# Swapping nanobody residues against a PaaI family thioesterase

The target, a PaaI family thioesterase from Pseudomonadota: MTENVGQQLTQIGQGRLPGHMGIVFTDAGDGWIEAEMPVRPEIMTAHGYLHAASVIALADTACGFGCMRSLPEGAQSFTTIELKSNYLGTARDGVVQTRAELQHGGRMTQVWDAVVTHQETGKKMALFRCTQMILYPRG

The starting nanobody, numbered sequentially like the target: QVQLQESGGGLVQAGGSLRLSCAASGNISIFLNMGWYRQAPGKEREFVAGIAGGYTIYADSVKGRFTISRDNAKNTVYLQMNSLKPEDTAVYYCAALDKRTFESYWGQGTQVTVSS

Co-folded model of the target and the binder:
Amino acid sequence: MTENVGQQLTQIGQGRLPGHMGIVFTDAGDGWIEAEMPVRPEIMTAHGYLHAASVIALADTACGFGCMRSLPEGAQSFTTIELKSNYLGTARDGVVQTRAELQHGGRMTQVWDAVVTHQETGKKMALFRCTQMILYPRG
Amino acid sequence: QVQLQESGGGLVQAGGSLRLSCAASGNISIFLNMGWYRQAPGKEREFVAGIAGGYTIYADSVKGRFTISRDNAKNTVYLQMNSLKPEDTAVYYCAALDKRTFESYWGQGTQVTVSS
Repeated sequence: MTENVGQQLTQIGQGRLPGHMGIVFTDAGDGWIEAEMPVRPEIMTAHGYLHAASVIALADTACGFGCMRSLPEGAQSFTTIELKSNYLGTARDGVVQTRAELQHGGRMTQVWDAVVTHQETGKKMALFRCTQMILYPRG
Repeated sequence: QVQLQESGGGLVQAGGSLRLSCAASGNISIFLNMGWYRQAPGKEREFVAGIAGGYTIYADSVKGRFTISRDNAKNTVYLQMNSLKPEDTAVYYCAALDKRTFESYWGQGTQVTVSS
């Protein structure tokens, strides 16, 4: 993904959840996309750790944009029907990043995996999977 | 292939106004978003304003002074720039992102120069 496309994708989320979370897209290719998010007090738990829901926001946003880039011919959009996250660690500072990868690119559904890591340490923070239902125009 | 062409740039005194236009050669409904970016000499290109699905977004440095708008019938996006400052001097680029393919489209740019 060129710097220009990354900048344009990041702009779409401004004034919406991805922008409020500080999510920035850094790279993309066929069947994958990468994004990162600074750890800030506003997206932490009351106890000072990156909120589990904030981790989901990063991973789900990346998978959703990945899905949009991978829509089959004739498709209009998608909707997420399921997501799951297993948490392996947390963060109090720095940047968290994710690489979302397409696992199934069907006509009616897509399945995406995303691994969230702490950028500075390389430590895995979460394993994430989601399923999107692909939406087509009625005619 | 859709092409984007900016116009309306020029020289203006500080405190003045300019209106930039970005005319598309085709139907702008294919775009997820359209927006304006600018690049001053020796600096990185930066986001100025964007419009997506009826929502507008502005860089902090231009909020309250610049207004982005869209005329779907004319396939044109506008940037109304008021209360211009010398710091606004830059080449202004129109850009759009295809909503299906995420292919990026850019105009050639229009120079805006704000004199003190």

Every structure here is modeled, so read each effect on binding as a prediction rather than a measurement.

## Leu97 to Val, Tyr105 to Arg

Problem: The starting nanobody, our running best, has no reliable placement on the target, so its contacts are unknown. What does shrinking Leu97 and charging position 105 do to its CDR3 loop?

Solution: The variant scores below the start. Its placement is also uncertain, leaving no contacts to explain why.

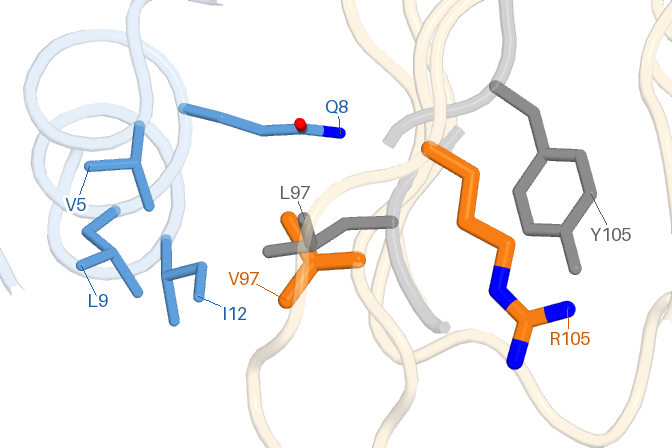
Leu97 to Val and Tyr105 to Arg (old side chains gray, new orange), with target Val5, Gln8, Leu9 and Ile12 (blue). These views use one predicted model apiece and draw its polar contacts as dashes; the text goes by what most predictions agree on, which may be fewer bonds.

## Asn33 to Ala, Gly50 to Leu

Problem: What about trimming a polar CDR1 side chain and adding a hydrophobic one in CDR2?

Solution: The pair is predicted to diminish binding, and the docking stays unresolved.

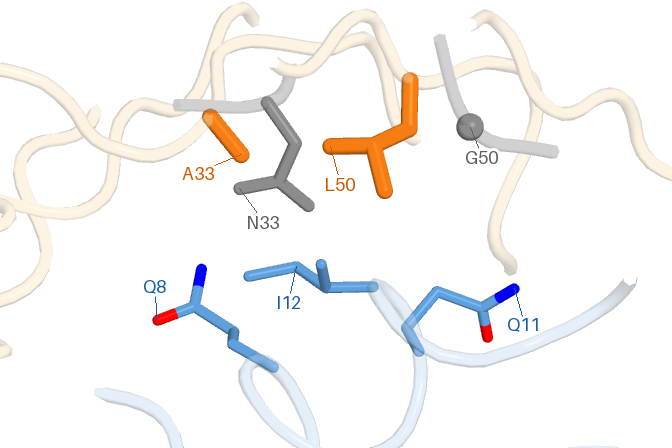
Asn33 to Ala and Gly50 to Leu, with target Gln8, Gln11 and Ile12.

## Gly50 to Leu, Leu97 to Tyr, Arg100 to Tyr

Problem: How does Leu50 fare alongside two CDR3 tyrosines?

Solution: This combination is predicted to be deleterious, with no dependable interface to interpret.

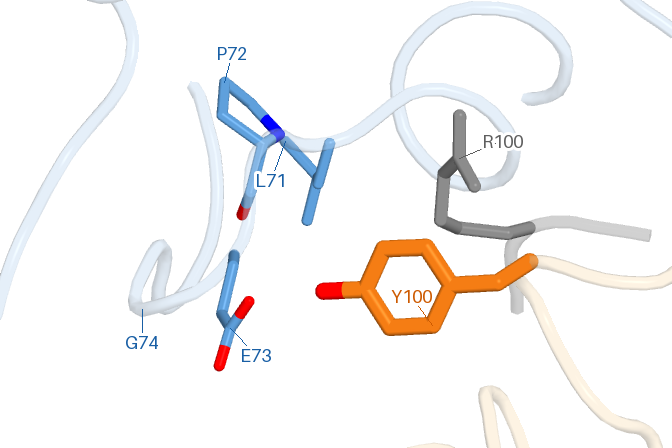
Arg100 to Tyr, with target Leu71, Pro72, Glu73 and Gly74.

## Leu32 to His, Ala96 to Arg

Problem: What if a hydrophobic residue turns polar in each of CDR1 and CDR3?

Solution: The result scores below the start, again without a settled position.

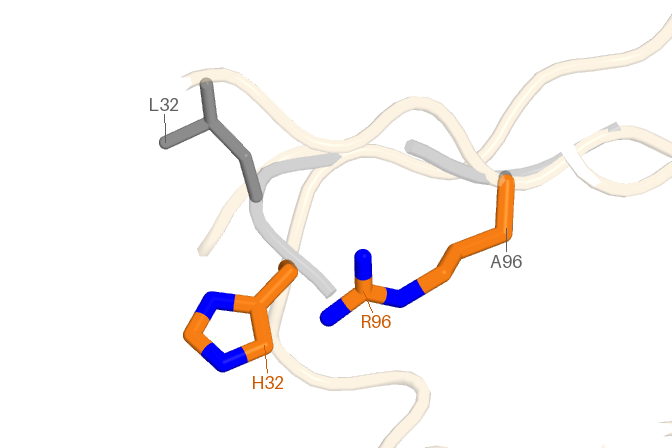
Leu32 to His and Ala96 to Arg, with no target residue near enough to draw.

## Leu97 to Asn, Ser104 to Pro

Problem: How does CDR3 respond to an amide and a backbone-restricting proline?

Solution: These swaps are predicted to diminish binding. The pose remains too uncertain to suggest a cause.

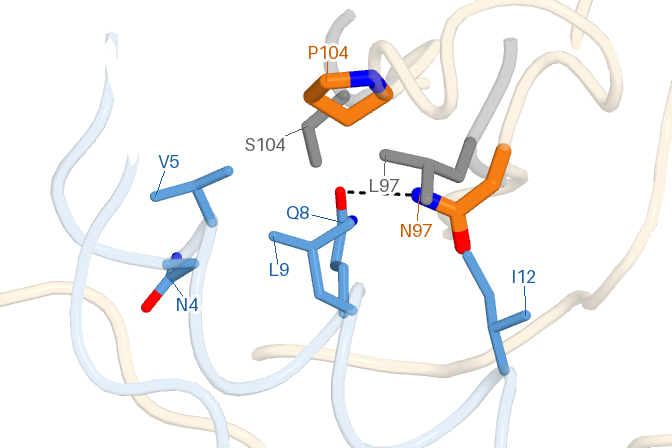
Leu97 to Asn and Ser104 to Pro, with target Asn4, Val5, Gln8, Leu9 and Ile12.

## Leu97 to Trp

Problem: What does a large ring at this CDR3 position do alone?

Solution: Tryptophan scores below leucine, and the nanobody still lacks a clear resting place.

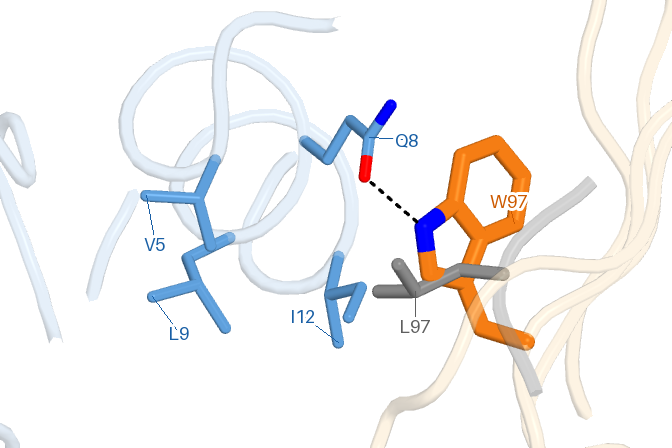
Leu97 to Trp, with target Val5, Gln8, Leu9 and Ile12.

## Asn33 to Leu, Ile57 to Val, Arg100 to Tyr

Problem: What comes of one swap in each CDR?

Solution: The trio is predicted to be deleterious. No trustworthy contacts emerge, and no swap can be singled out.

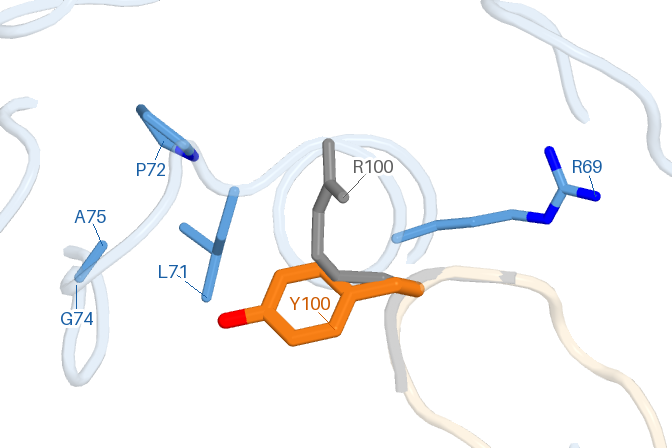
Arg100 to Tyr, with target Arg69, Leu71, Pro72, Gly74 and Ala75.

## Ala52 to Ser

Problem: Does one added hydroxyl in CDR2 matter?

Solution: It is predicted to boost binding, and this variant becomes the running best. A credible pose appears, with Ser52 grazing target Ile12 and Arg16. Such light contact hardly explains the gain; serine may instead influence the loop's shape.

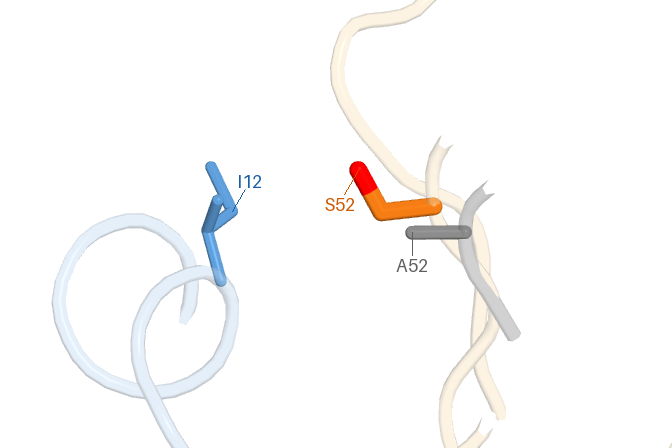
Ala52 to Ser, with target Ile12.

## Ala95 to Tyr, Phe102 to Tyr

Problem: In CDR3, Ala95 brushes target Gln8, while Phe102 rests against target Leu9, Phe65 and Arg69. What if both become tyrosine?

Solution: The variant scores below the running best and loses its defined pose. Bulk at 95 or polarity at 102 could be responsible.

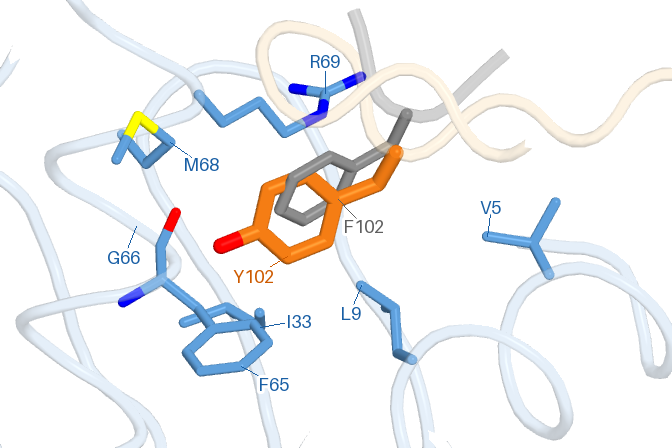
Phe102 to Tyr overlaid on the earlier pose, with target residues including Leu9, Phe65 and Arg69.

## Asn33 to Leu, Gly53 to Phe, Tyr55 to Arg

Problem: Asn33 in CDR1 lies against target Ile12. In CDR2, Gly53 has no steady partner, and Tyr55 contacts target Gly15 and Arg16, hydrogen-bonding to the Gly15 backbone. How do the three swaps fare?

Solution: They are predicted to boost binding greatly, and all enter the running best. Leu33 meets target Gln8 and Ile12, Phe53 covers target Ile12 and Met68, and Ser52 settles against that isoleucine too. Arg55 hydrogen-bonds to the target backbone at Ile12 and Gln14, despite lying against the target's like-charged Arg16.

Burying the hydrophobic Ile12 plausibly helps, though the credit cannot be divided. Leu33 also appeared in an earlier, lower-scoring variant, so its company seems to matter.

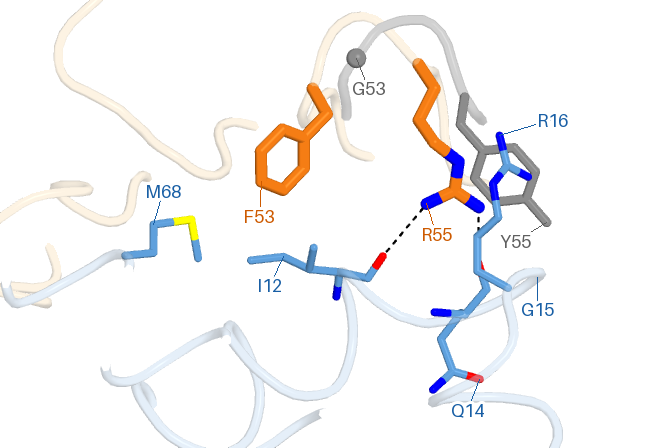
Tyr55 to Arg and Gly53 to Phe, with target Ile12, Gln14, Gly15, Arg16 and Met68.

## Phe102 to Tyr

Problem: Phe102 in CDR3 now touches target Leu9, Ala28 and Arg69. What does tyrosine do here by itself?

Solution: The swap is predicted to be deleterious. Tyr102 keeps target Leu9 and Arg69, trades Ala28 for Val5, and hydrogen-bonds to the target's Phe65 backbone. That bond may not repay the cost of putting a hydroxyl in a largely hydrophobic site.

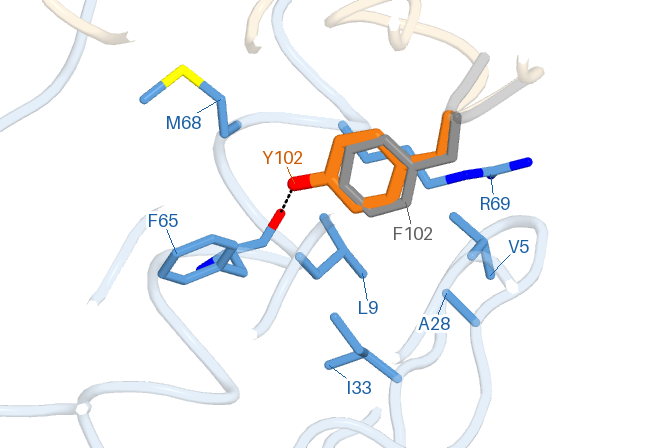
Phe102 to Tyr, with target residues including Val5, Leu9, Ala28, Phe65 and Arg69.

## Leu33 to Ile, Ser52 to Asn, Phe102 to Lys

Problem: Leu33 and Ser52 both contact target Ile12, Leu33 also reaches target Gln8, and Phe102 sits by target Leu9, Ala28 and Arg69. What happens when all three change?

Solution: This variant scores far below the running best. Lys102 forms a salt bridge with target Asp30 but leaves Leu9 and Ala28. Ile33 shifts from target Gln8 to Gln11, Asn52 only skims Ile12, and the binder's Phe53 and Ile57 lose their hold. The lost hydrophobic packing probably outweighs the new charge pair.

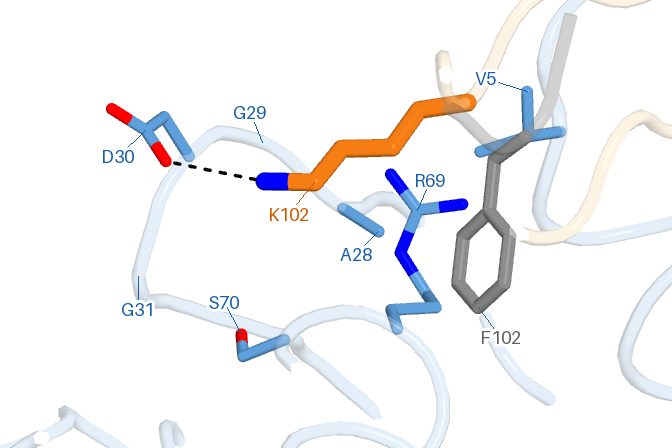
Phe102 to Lys, with target residues including Ala28, Asp30 and Arg69.

## Leu32 to Phe

Problem: Leu32 in CDR1 nestles against target Ile12 and Met68. How does an aromatic ring compare?

Solution: Phenylalanine is predicted to diminish binding sharply. It keeps both partners and adds target Leu9, but the binder's Arg100 loses a hydrogen bond to the target's Ala75 backbone. The contacts scarcely explain so large a drop; the ring may nudge CDR3 out of position.

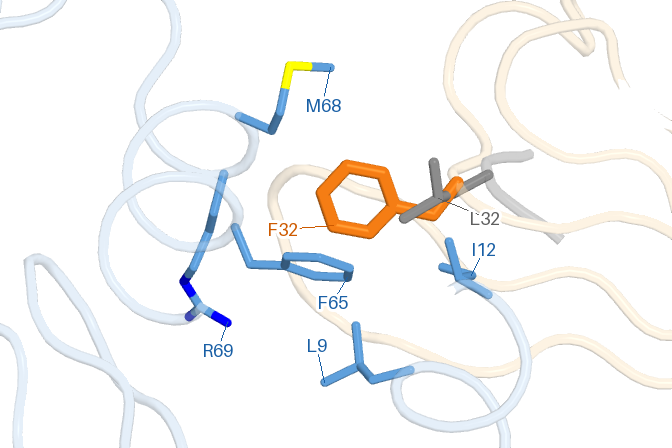
Leu32 to Phe, with target Leu9, Ile12, Phe65, Met68 and Arg69.

## Asp98 to Leu, Lys99 to Gln

Problem: In CDR3, Asp98 has no lasting target contact, and Lys99 lightly touches target Met68 and Arg69. What does removing both charges do?

Solution: The pair is predicted to be beneficial and joins the running best. Gln99 lies against target Met68 and hydrogen-bonds to its backbone, while Leu98 finds no steady partner. A neutral amide may suit the neighborhood of target Arg69 better than lysine, though neither swap is tested alone. Arg100's bond to target Ala75 disappears here too, so it seems dispensable.

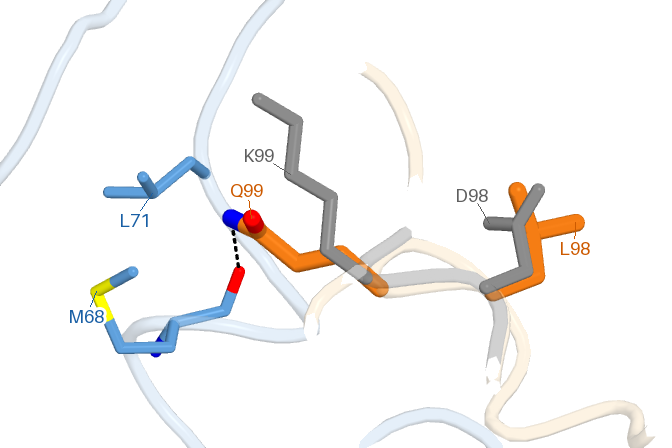
Lys99 to Gln and Asp98 to Leu, with target Met68 and Leu71.

## Arg100 to Leu

Problem: Arg100 in CDR3 hydrogen-bonds to the backbone of target Leu71. How does a hydrophobic side chain fare there?

Solution: Leucine scores below arginine. It only grazes target Met68, Arg69 and Leu71, and the hydrogen bond is gone. This target loop appears to favor a long hydrogen-bond donor.

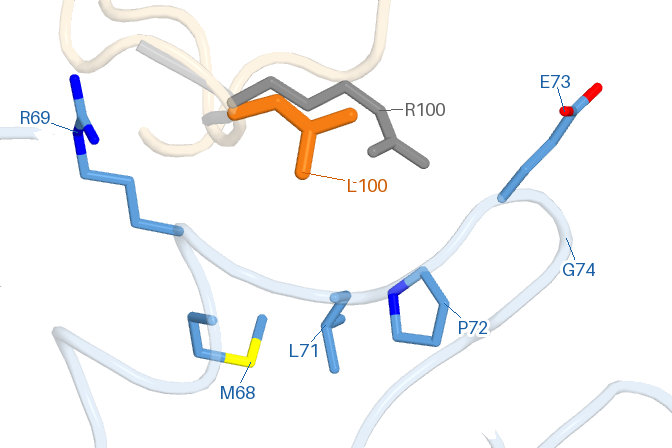
Arg100 to Leu, with target residues including Met68, Arg69 and Leu71.

## Leu33 to Ile, Ile57 to Leu

Problem: Leu33 contacts target Gln8 and Ile12, and Ile57 in CDR2 also leans on Ile12. What if each becomes its isomer?

Solution: The exchange is predicted to diminish binding. Ile33 keeps its partners and adds target Gln11, but Leu57 merely brushes target Gln11, Ile12 and Gln14. The binder's Gln99 also loses its hydrogen bond. Side-chain shape likely matters here, since size and hydrophobicity hardly change.

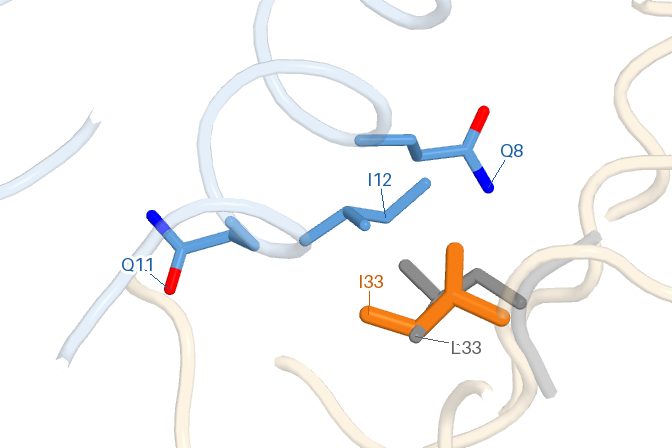
Leu33 to Ile, with target Gln8, Gln11 and Ile12.

## Arg55 to Thr, Ile57 to Thr, Ser104 to Tyr

Problem: In CDR2, Arg55 bonds to the target backbone at Ile12 and Gln14, and Ile57 rests on Ile12. Ser104 in CDR3 hydrogen-bonds to target Gln8. How do two threonines and a tyrosine compare?

Solution: They are predicted to be strongly deleterious, and the pose becomes unreliable. Disturbing several anchors at once is a plausible cause, though their shares are unknown.

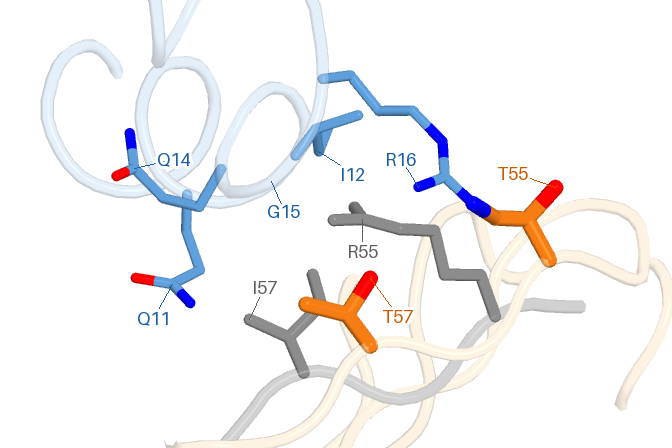
Arg55 to Thr and Ile57 to Thr, with target Gln11, Ile12, Gln14, Gly15 and Arg16.

## What this target wants

The best design overall carries Asn33 to Leu, Ala52 to Ser, Gly53 to Phe, Tyr55 to Arg, Asp98 to Leu and Lys99 to Gln. It scores far above the start and has a confidently modeled interface.

Its sequence: QVQLQESGGGLVQAGGSLRLSCAASGNISIFLLMGWYRQAPGKEREFVAGISFGRTIYADSVKGRFTISRDNAKNTVYLQMNSLKPEDTAVYYCAALLQRTFESYWGQGTQVTVSS

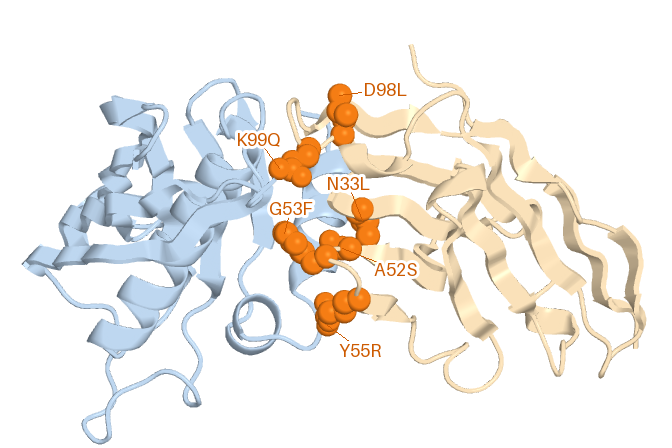
The final complex, target pale blue and binder pale orange, with changed side chains as orange spheres.

The predictions favor a close-fitting, mostly hydrophobic collar around the target's helical Ile12, built from binder Leu32, Leu33, Phe53 and Ile57 plus the small Ser52. Beside it, binder Leu97 covers target Val5, Gln8 and Leu9, and binder Phe102 meets target Leu9, Ala28, Ile33 and Arg69.

Around that core, they favor hydrogen bonds, mostly to the target's backbone: binder Arg55 to Ile12 and Gln14, Gln99 to Met68, and Arg100 to Leu71. Binder Ser104 adds one to target Gln8.

They disfavor phenylalanine at binder position 32, leucine at 100, tyrosine at 102 and, in the starting design, tryptophan at 97. An extra contact, hydrogen bond or salt bridge is no guarantee of better predicted binding, especially when it comes at the expense of the hydrophobic fit.